The starting design is a 93-residue minibinder that lays a short strand alongside a strand of its target and rests two helices on the surface nearby. The target is the preprotein translocase subunit SecG from Pasteurellaceae, or possibly one domain of it.

Target sequence: MTETISVNHHTFQTLAIQSLRYCMGRRTFAVIDCVEFIREHWQDLTKHTKAIIIRDLDEALQSHEDDLRDNRGYCYLGDQCDYQKWKNLRKWINSQPSES

Starting binder: QRQVRFKKTPLRQVFFLKILLDLITGRYIEKVESGELERSEEIIDLIKEAYDLVDEIAKKIEEKGEKANEDEEIDELLRRLMRVLERLQKLMQ

The predicted pose of the binder on its target:
């Protein structure tokens, strides 16, 4: 099924940010969906929204890596599989054209 | 206006629509608390309908398994949910 929903520009930026934050905390199959959503719509995001996403990803990845270094039984982004998906998204972002 | 396209399974579609619904609901509560919007029974009723639709869609997807991907009833419920969410956004402008 191919359906669309109309979302104004401001709401769309917030949706991207909130989807990221929600999915990072849930450790679900939704991680894949969130990554795909951000990749598909990256070009529609403002510089400000992109900066927030990058900052949030960097902070979350660092928190997870700190948890691993400290040998905690629970890591911020969940298991290695989910962590790797977020890390791959962050690497993919680096490969995108810079905003001028 | 930005069109959000859902080319994924019904499960993935309802997942993102639920996030949008939560965002809309939270924004409405914030605006009512700040005085920017008045309390509206129409908006409250639409929010309730949207959450009921999310629950019904999720239940039917669970019942039907892989058949959910081509199920016309689920597709109709998703379209109805999208209409409710679009109406909510217009009312909150």

All structures and effects described here are unverified predictions from a structural model.

Binder R2, V4 and F6 pair through backbone hydrogen bonds with target V7, I5 and E3. The binder's first helix sets L11, F15, F16, I19 and L23 against the target's helices, while its R12 forms a salt bridge with target D33. Its fourth helix flanks the target's N-terminal stretch. Each round mutates the best binder so far, the incumbent, and is judged against it.

Round 1 evaluates R to I at position 2, and the result is predicted to bind far more tightly than the starting design. On the binder's strand, arginine forms a hydrogen bond with target H41 and a salt bridge with target D44. Isoleucine gives up both, keeps the backbone pairing and the packing against target F12 and D44, and adds target H9. A branched, strand-friendly hydrophobe apparently offers more here than those polar links do. This variant becomes the incumbent.

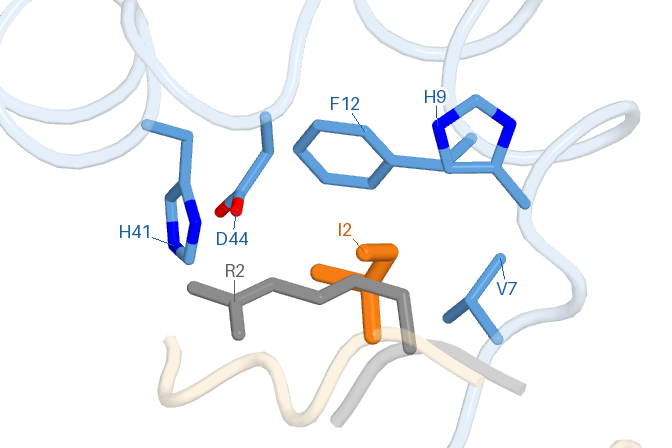
R to I at position 2 near target V7, H9, F12, H41 and D44, with the old side chain gray, the new one orange and target residues blue. Here and below, any dashes link polar atoms that lie close in one sampled model; a bond that most other predictions lack is treated as absent in the text.

Round 2 combines V to I at position 4, L to R at position 11 and D to I at position 22, for a large predicted loss in affinity. Binder I4 keeps valine's partners, target V7, F12 and F37, and binder I22 only grazes target Y22. Binder R11 replaces a hydrophobe with a charge beside target F29, a ring that binder R12 and F15 no longer touch. Disturbing that patch may be costly, but no mutation is isolated.

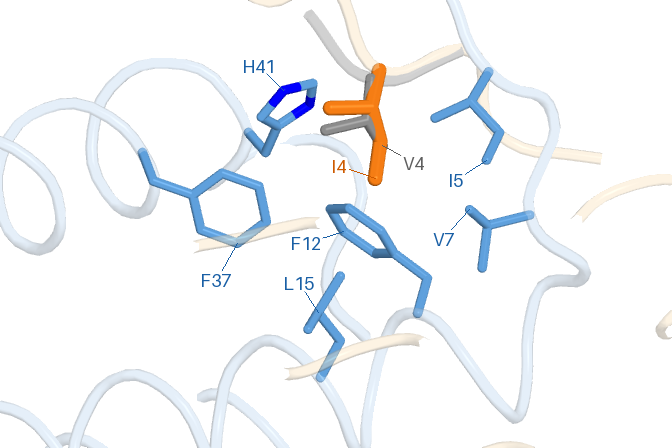
V to I at position 4, with target I5, V7, F12 and F37.

In round 3, the model's verdict on L to I at position 20, L to F at position 23 and R to Y at position 79 is severely impaired binding. On the first helix, residue 20 shifts from target V7 to I5 and L15, and the ring at 23 trades target L15 for T11. On the fourth helix, tyrosine still touches target E3 but cannot form arginine's salt bridge. Either the repacking or the lost charge could contribute.

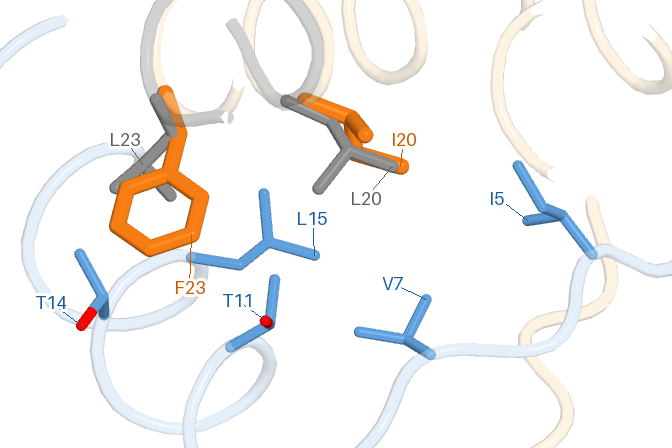
L to F at position 23 and L to I at position 20, with target I5, V7, T11, T14 and L15.

The round 4 mutant, L to V at position 23, should bind more avidly than the incumbent. Leucine lies against target T14 and L15, whereas valine meets target T14 and Q18. Farther off, binder F6 regains a backbone bond with target E3. The shorter side chain may let the helix seat more comfortably, and it is carried forward.

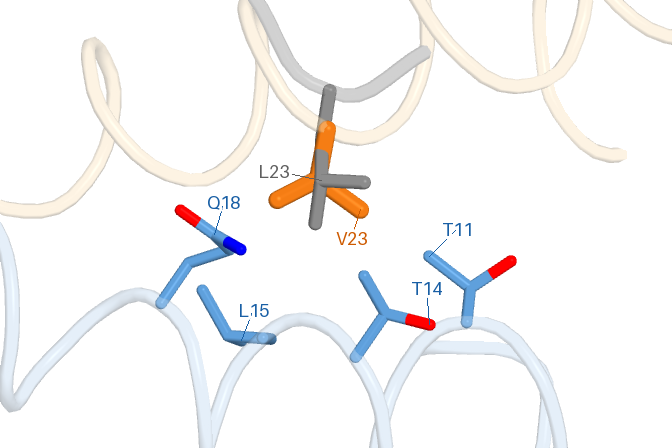
L to V at position 23, with target T11, T14, L15 and Q18.

With R to H at position 79, the round 5 binder likely ranks alongside the incumbent. In this incumbent the arginine rests against target M1, with no salt bridge to target E3, and histidine makes the same contact. That modest role seems not to need arginine. A tie leaves the incumbent in place.

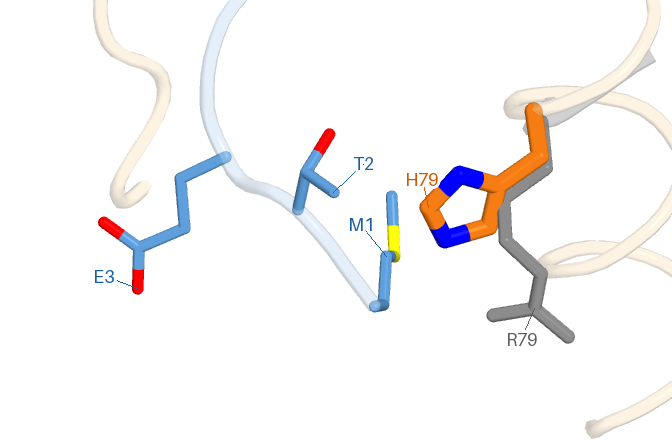
R to H at position 79, with target M1, T2 and E3.

Here is what L to K at position 11, A to E at position 58 and Q to K at position 89 do in round 6: they sharply lower predicted affinity. Binder Q89 hydrogen-bonds to the backbone of target S6 and N8 and lies against target V7 and N8; lysine keeps only the bond to S6. An amide can both donate and accept hydrogen bonds, which may suit this exposed backbone. However, position 11 again brings a charge to target F29, so the cause is ambiguous. Position 58 makes no lasting target contact in either form.

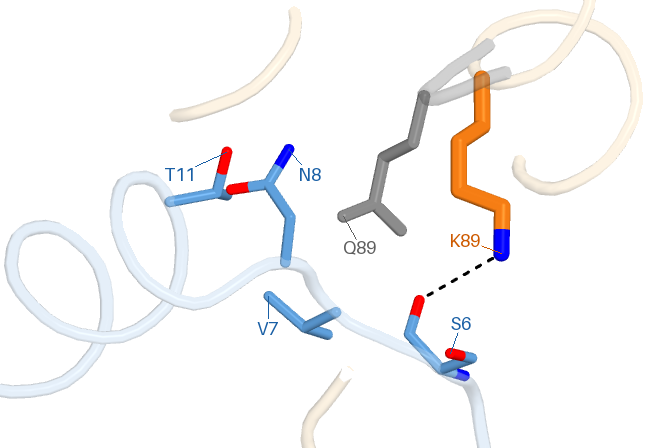
Q to K at position 89, with target S6, V7, N8 and T11.

Round 7 evaluates K to V at position 7, R to I at position 12 and L to V at position 20, and the result is a far looser binder in the model. Target D33 loses both its salt bridge with binder R12 and its contact with binder K7. The new I12 lies among target Y22, F29 and A30, while residue 20 trades target V7 for T11. Extra hydrophobic contact may be a poor substitute for the charge pair, although the smaller residue at 20 could also matter.

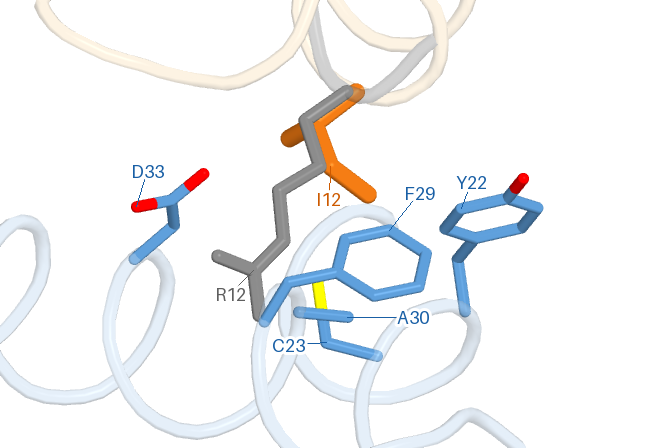
R to I at position 12, with the old binder laid onto the new pose, near target Y22, F29, A30 and D33.

Round 8 combines Q to S at position 1, R to E at position 27 and M to G at position 82, for a predicted gain in affinity. Residue 1 exchanges packing against target N8 for a hydrogen bond to target S6. Glutamate at 27 keeps a hydrogen bond to target T11 but lets go of target H10. Glycine gives up nearly all of methionine's contact with target E3 and I5, and binder R79 recovers its salt bridge to E3, perhaps because there is now room. The credit cannot be divided, and all three mutations enter the incumbent.

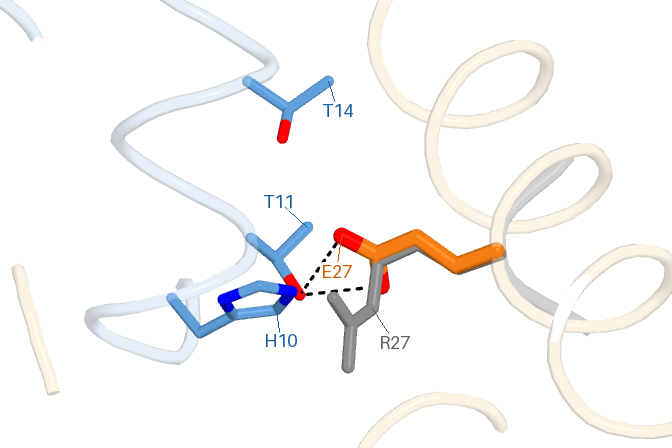
R to E at position 27, with target H10, T11 and T14.

For L to F at position 11, in round 9, the model reports essentially unaltered binding. Both side chains lie against target F29, and no other contact changes. Aliphatic and aromatic hydrophobes seem to serve equally well, so leucine stays.

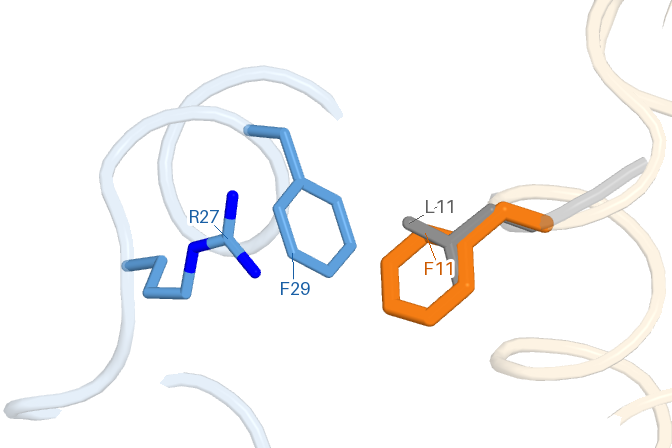
L to F at position 11, with target R27 and F29.

The round 10 mutant, F to Y at position 6, should bind about as well as the incumbent. This loop residue keeps its backbone bond to target E3 and its packing against target E3 and T4, and now reaches target I5 too. The hydroxyl brings no evident net benefit and is not retained.

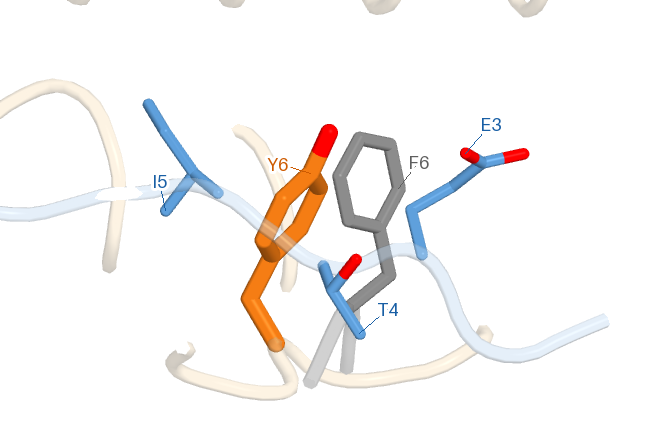
F to Y at position 6, with target E3, T4 and I5.

With R to P at position 5, F to D at position 15 and I to A at position 19, the round 11 binder likely ranks far below the incumbent. Proline, generally awkward in a strand, removes a salt bridge to target E40. Aspartate pairs with target R26 but abandons the ring's packing against target C23, F29 and A30. Isoleucine spans target L15, Q18, S19 and Y22, while alanine reaches only Y22. Each change is plausibly harmful, and the new salt bridge does not rescue the combination.

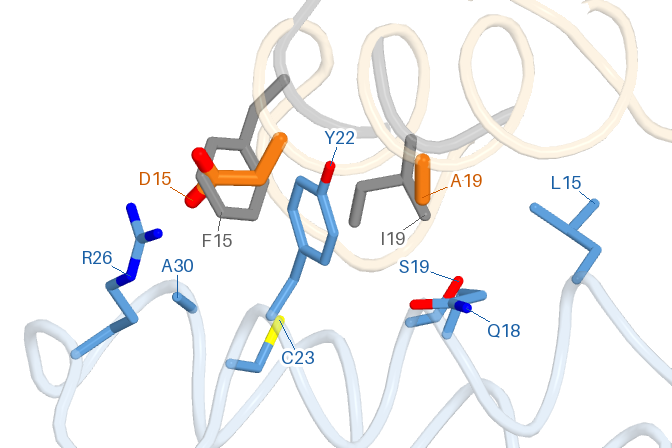
I to A at position 19 and F to D at position 15, with target L15, Q18, S19, Y22, C23, R26 and A30.

Here is what L to A at position 20 does in round 12: it lowers predicted affinity. Leucine reaches both V7 on the target's strand and L15 on its helix, whereas alanine touches only L15. Because this mutation comes alone, it suggests that filling the space between those elements matters. The isoleucine and valine of rounds 3 and 7 also lose target V7, which fits that reading.

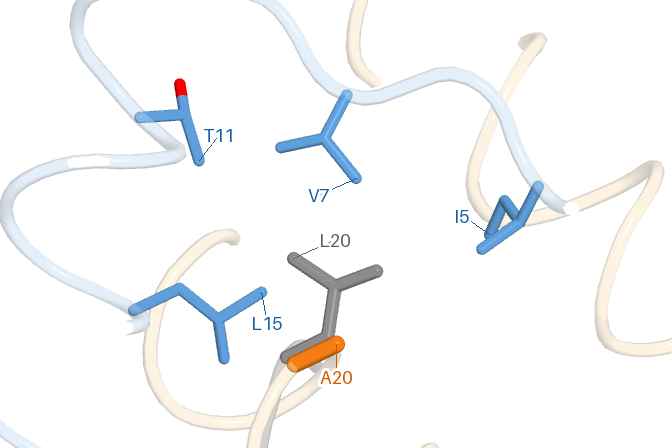
L to A at position 20, with target I5, V7, T11 and L15.

Round 13 evaluates I to V at position 2, and the result is predicted to bind about as tightly as the incumbent. Valine preserves the backbone bond to target V7 and the packing against target F12 and D44. Either branched hydrophobe appears sufficient, and isoleucine remains.

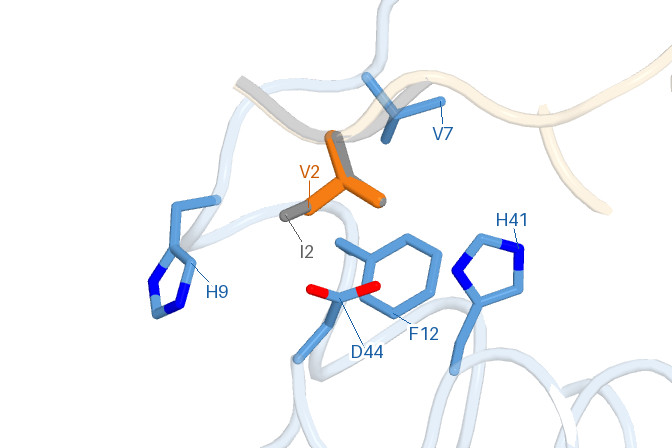
I to V at position 2, with target V7, H9, F12, H41 and D44.

Round 14 combines V to I at position 4, F to N at position 6 and F to Y at position 15, for a large loss in computed affinity. Isoleucine adds contact with target V7. Asparagine hydrogen-bonds to the backbone of target E3 but loses the ring's packing against target E3 and T4. Tyrosine keeps target F29 and moves from target C23 and A30 to Y22, perhaps because its hydroxyl fits the original site poorly. Isoleucine at 4 also appears in round 2, but neither round tests it alone.

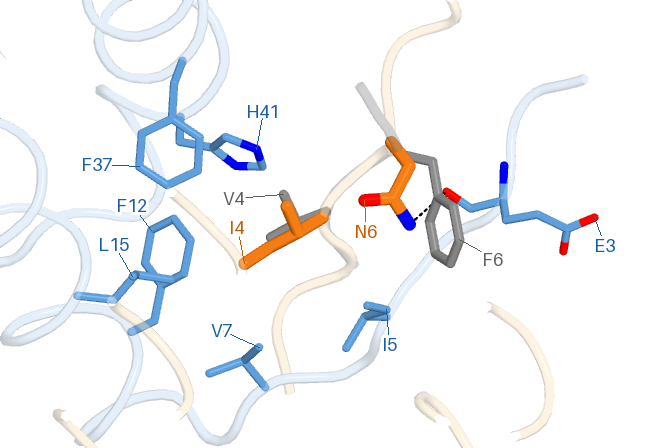
V to I at position 4 and F to N at position 6, with target E3, I5, V7, F12 and F37.

For E to D at position 27, in round 15, the model reports binding much as before. The shorter acid loses the hydrogen bond to target T11 and only brushes target H10. That bond therefore seems to contribute little, as is common where water can compete. Glutamate stays.

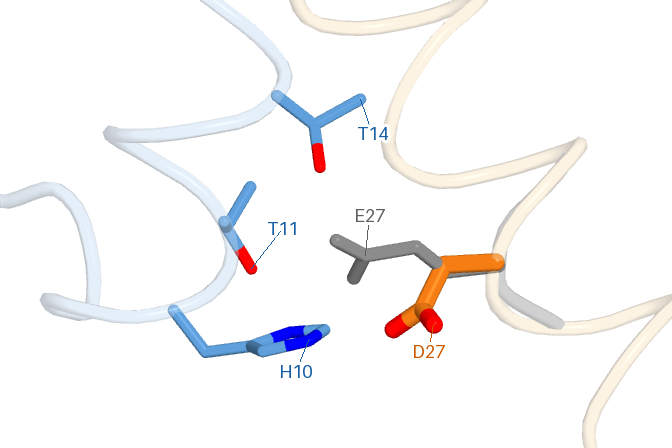
E to D at position 27, with target H10, T11 and T14.

The round 16 mutant, with I to R at position 2, G to Y at position 82 and Q to S at position 89, should bind less avidly than the incumbent. Arginine restores the salt bridge to target D44, and tyrosine adds packing against target E3. Serine keeps the bond to the backbone of target S6 but loses target V7 and N8. The outcome agrees with round 1 on arginine, although the other mutations may share responsibility.

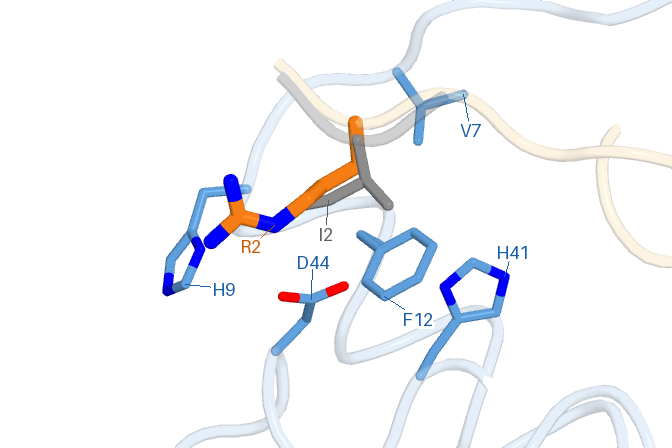
I to R at position 2, with target V7, H9, F12, H41 and D44.

With L to F at position 17, the round 17 binder likely ranks level with the incumbent. From the first helix, leucine hardly reaches target I5, while phenylalanine settles against it. Meanwhile binder R79 loses its hold on target E3, so gain and loss may cancel. Leucine is kept.

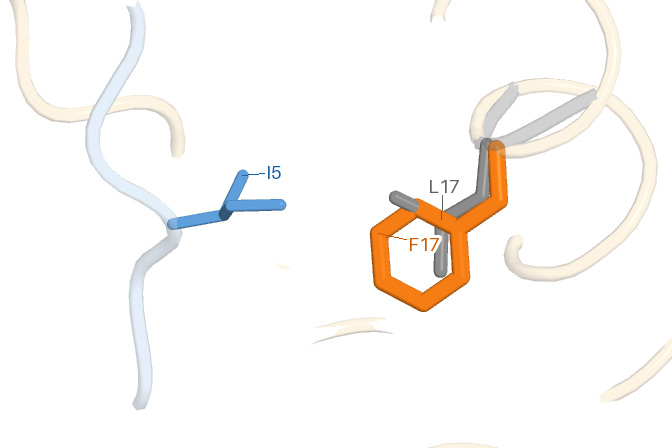
L to F at position 17, with target I5.

Here is what R to K at position 5 does in round 18: it leaves predicted affinity about the same. Lysine still lies against target T2 but drops the salt bridge with target E40, which suggests that this pair is dispensable. The incumbent stands.

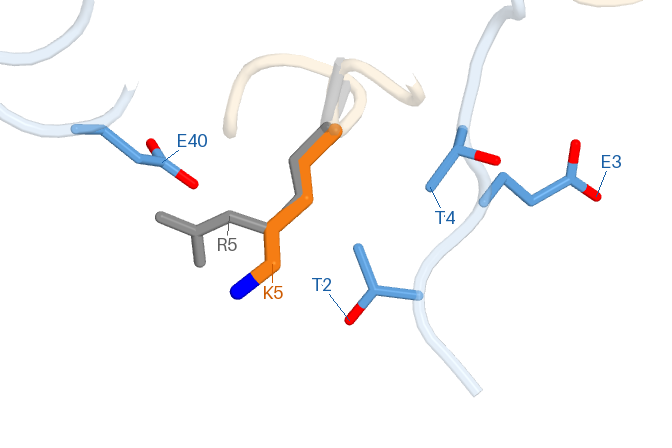
R to K at position 5, with target T2, E3, T4 and E40.

Round 19 evaluates F to M at position 6, and the result is expected to be about as tight a binder as the incumbent. Methionine keeps the backbone bond and the packing against target E3 and T4, and adds target I5. An aromatic ring is apparently unnecessary here, but the tie leaves phenylalanine in place.

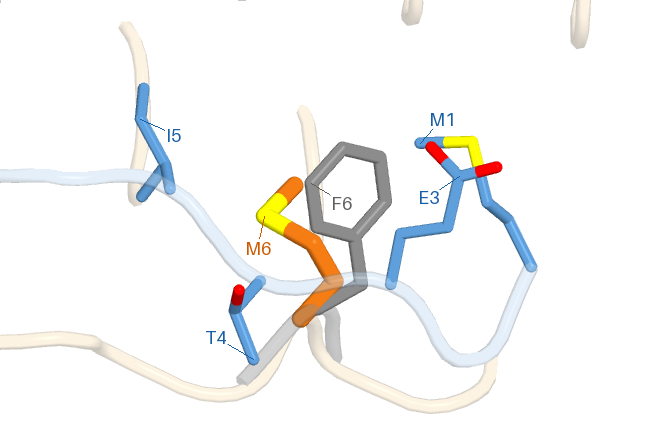
F to M at position 6, with target M1, E3, T4 and I5.

The best design overall is the incumbent from round 8, predicted to bind far better than the start and modelled with a confident interface. It carries Q to S at position 1, R to I at position 2, L to V at position 23, R to E at position 27 and M to G at position 82.

Final binder: SIQVRFKKTPLRQVFFLKILLDVITGEYIEKVESGELERSEEIIDLIKEAYDLVDEIAKKIEEKGEKANEDEEIDELLRRLGRVLERLQKLMQ

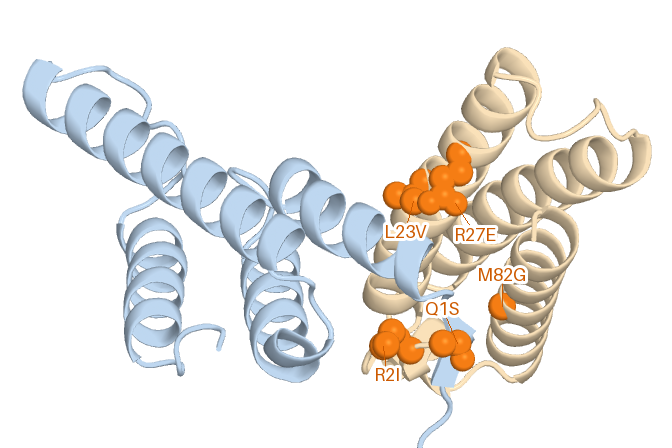
The final complex, with the target pale blue, the binder pale orange and side chains that differ from the start as orange spheres.

Along the target's strand, the predictions favor a binder that pairs with the backbone and places isoleucine or valine at position 2, against target F12. Valine at 4 and a sizeable, mostly nonpolar residue at 6 (phenylalanine, tyrosine or methionine) complete that edge. On the binder's first helix, they favor leucine or phenylalanine at 11 against target F29, leucine at 20 spanning target V7 and L15, and compact valine at 23. Binder F15 and I19 on the target's helices, R12 paired with target D33, and Q89 on the target's backbone also look worth preserving, though the evidence comes only from combined mutations.

The predictions argue most directly against arginine at 2 and alanine at 20, and more tentatively against a positive charge at 11, a more polar residue at 15 and proline in the strand. Positions 5, 17, 27 and 79 tolerate conservative changes. On this target, the model tends to reward well-fitted hydrophobic side chains around an intact strand pairing more than added salt bridges.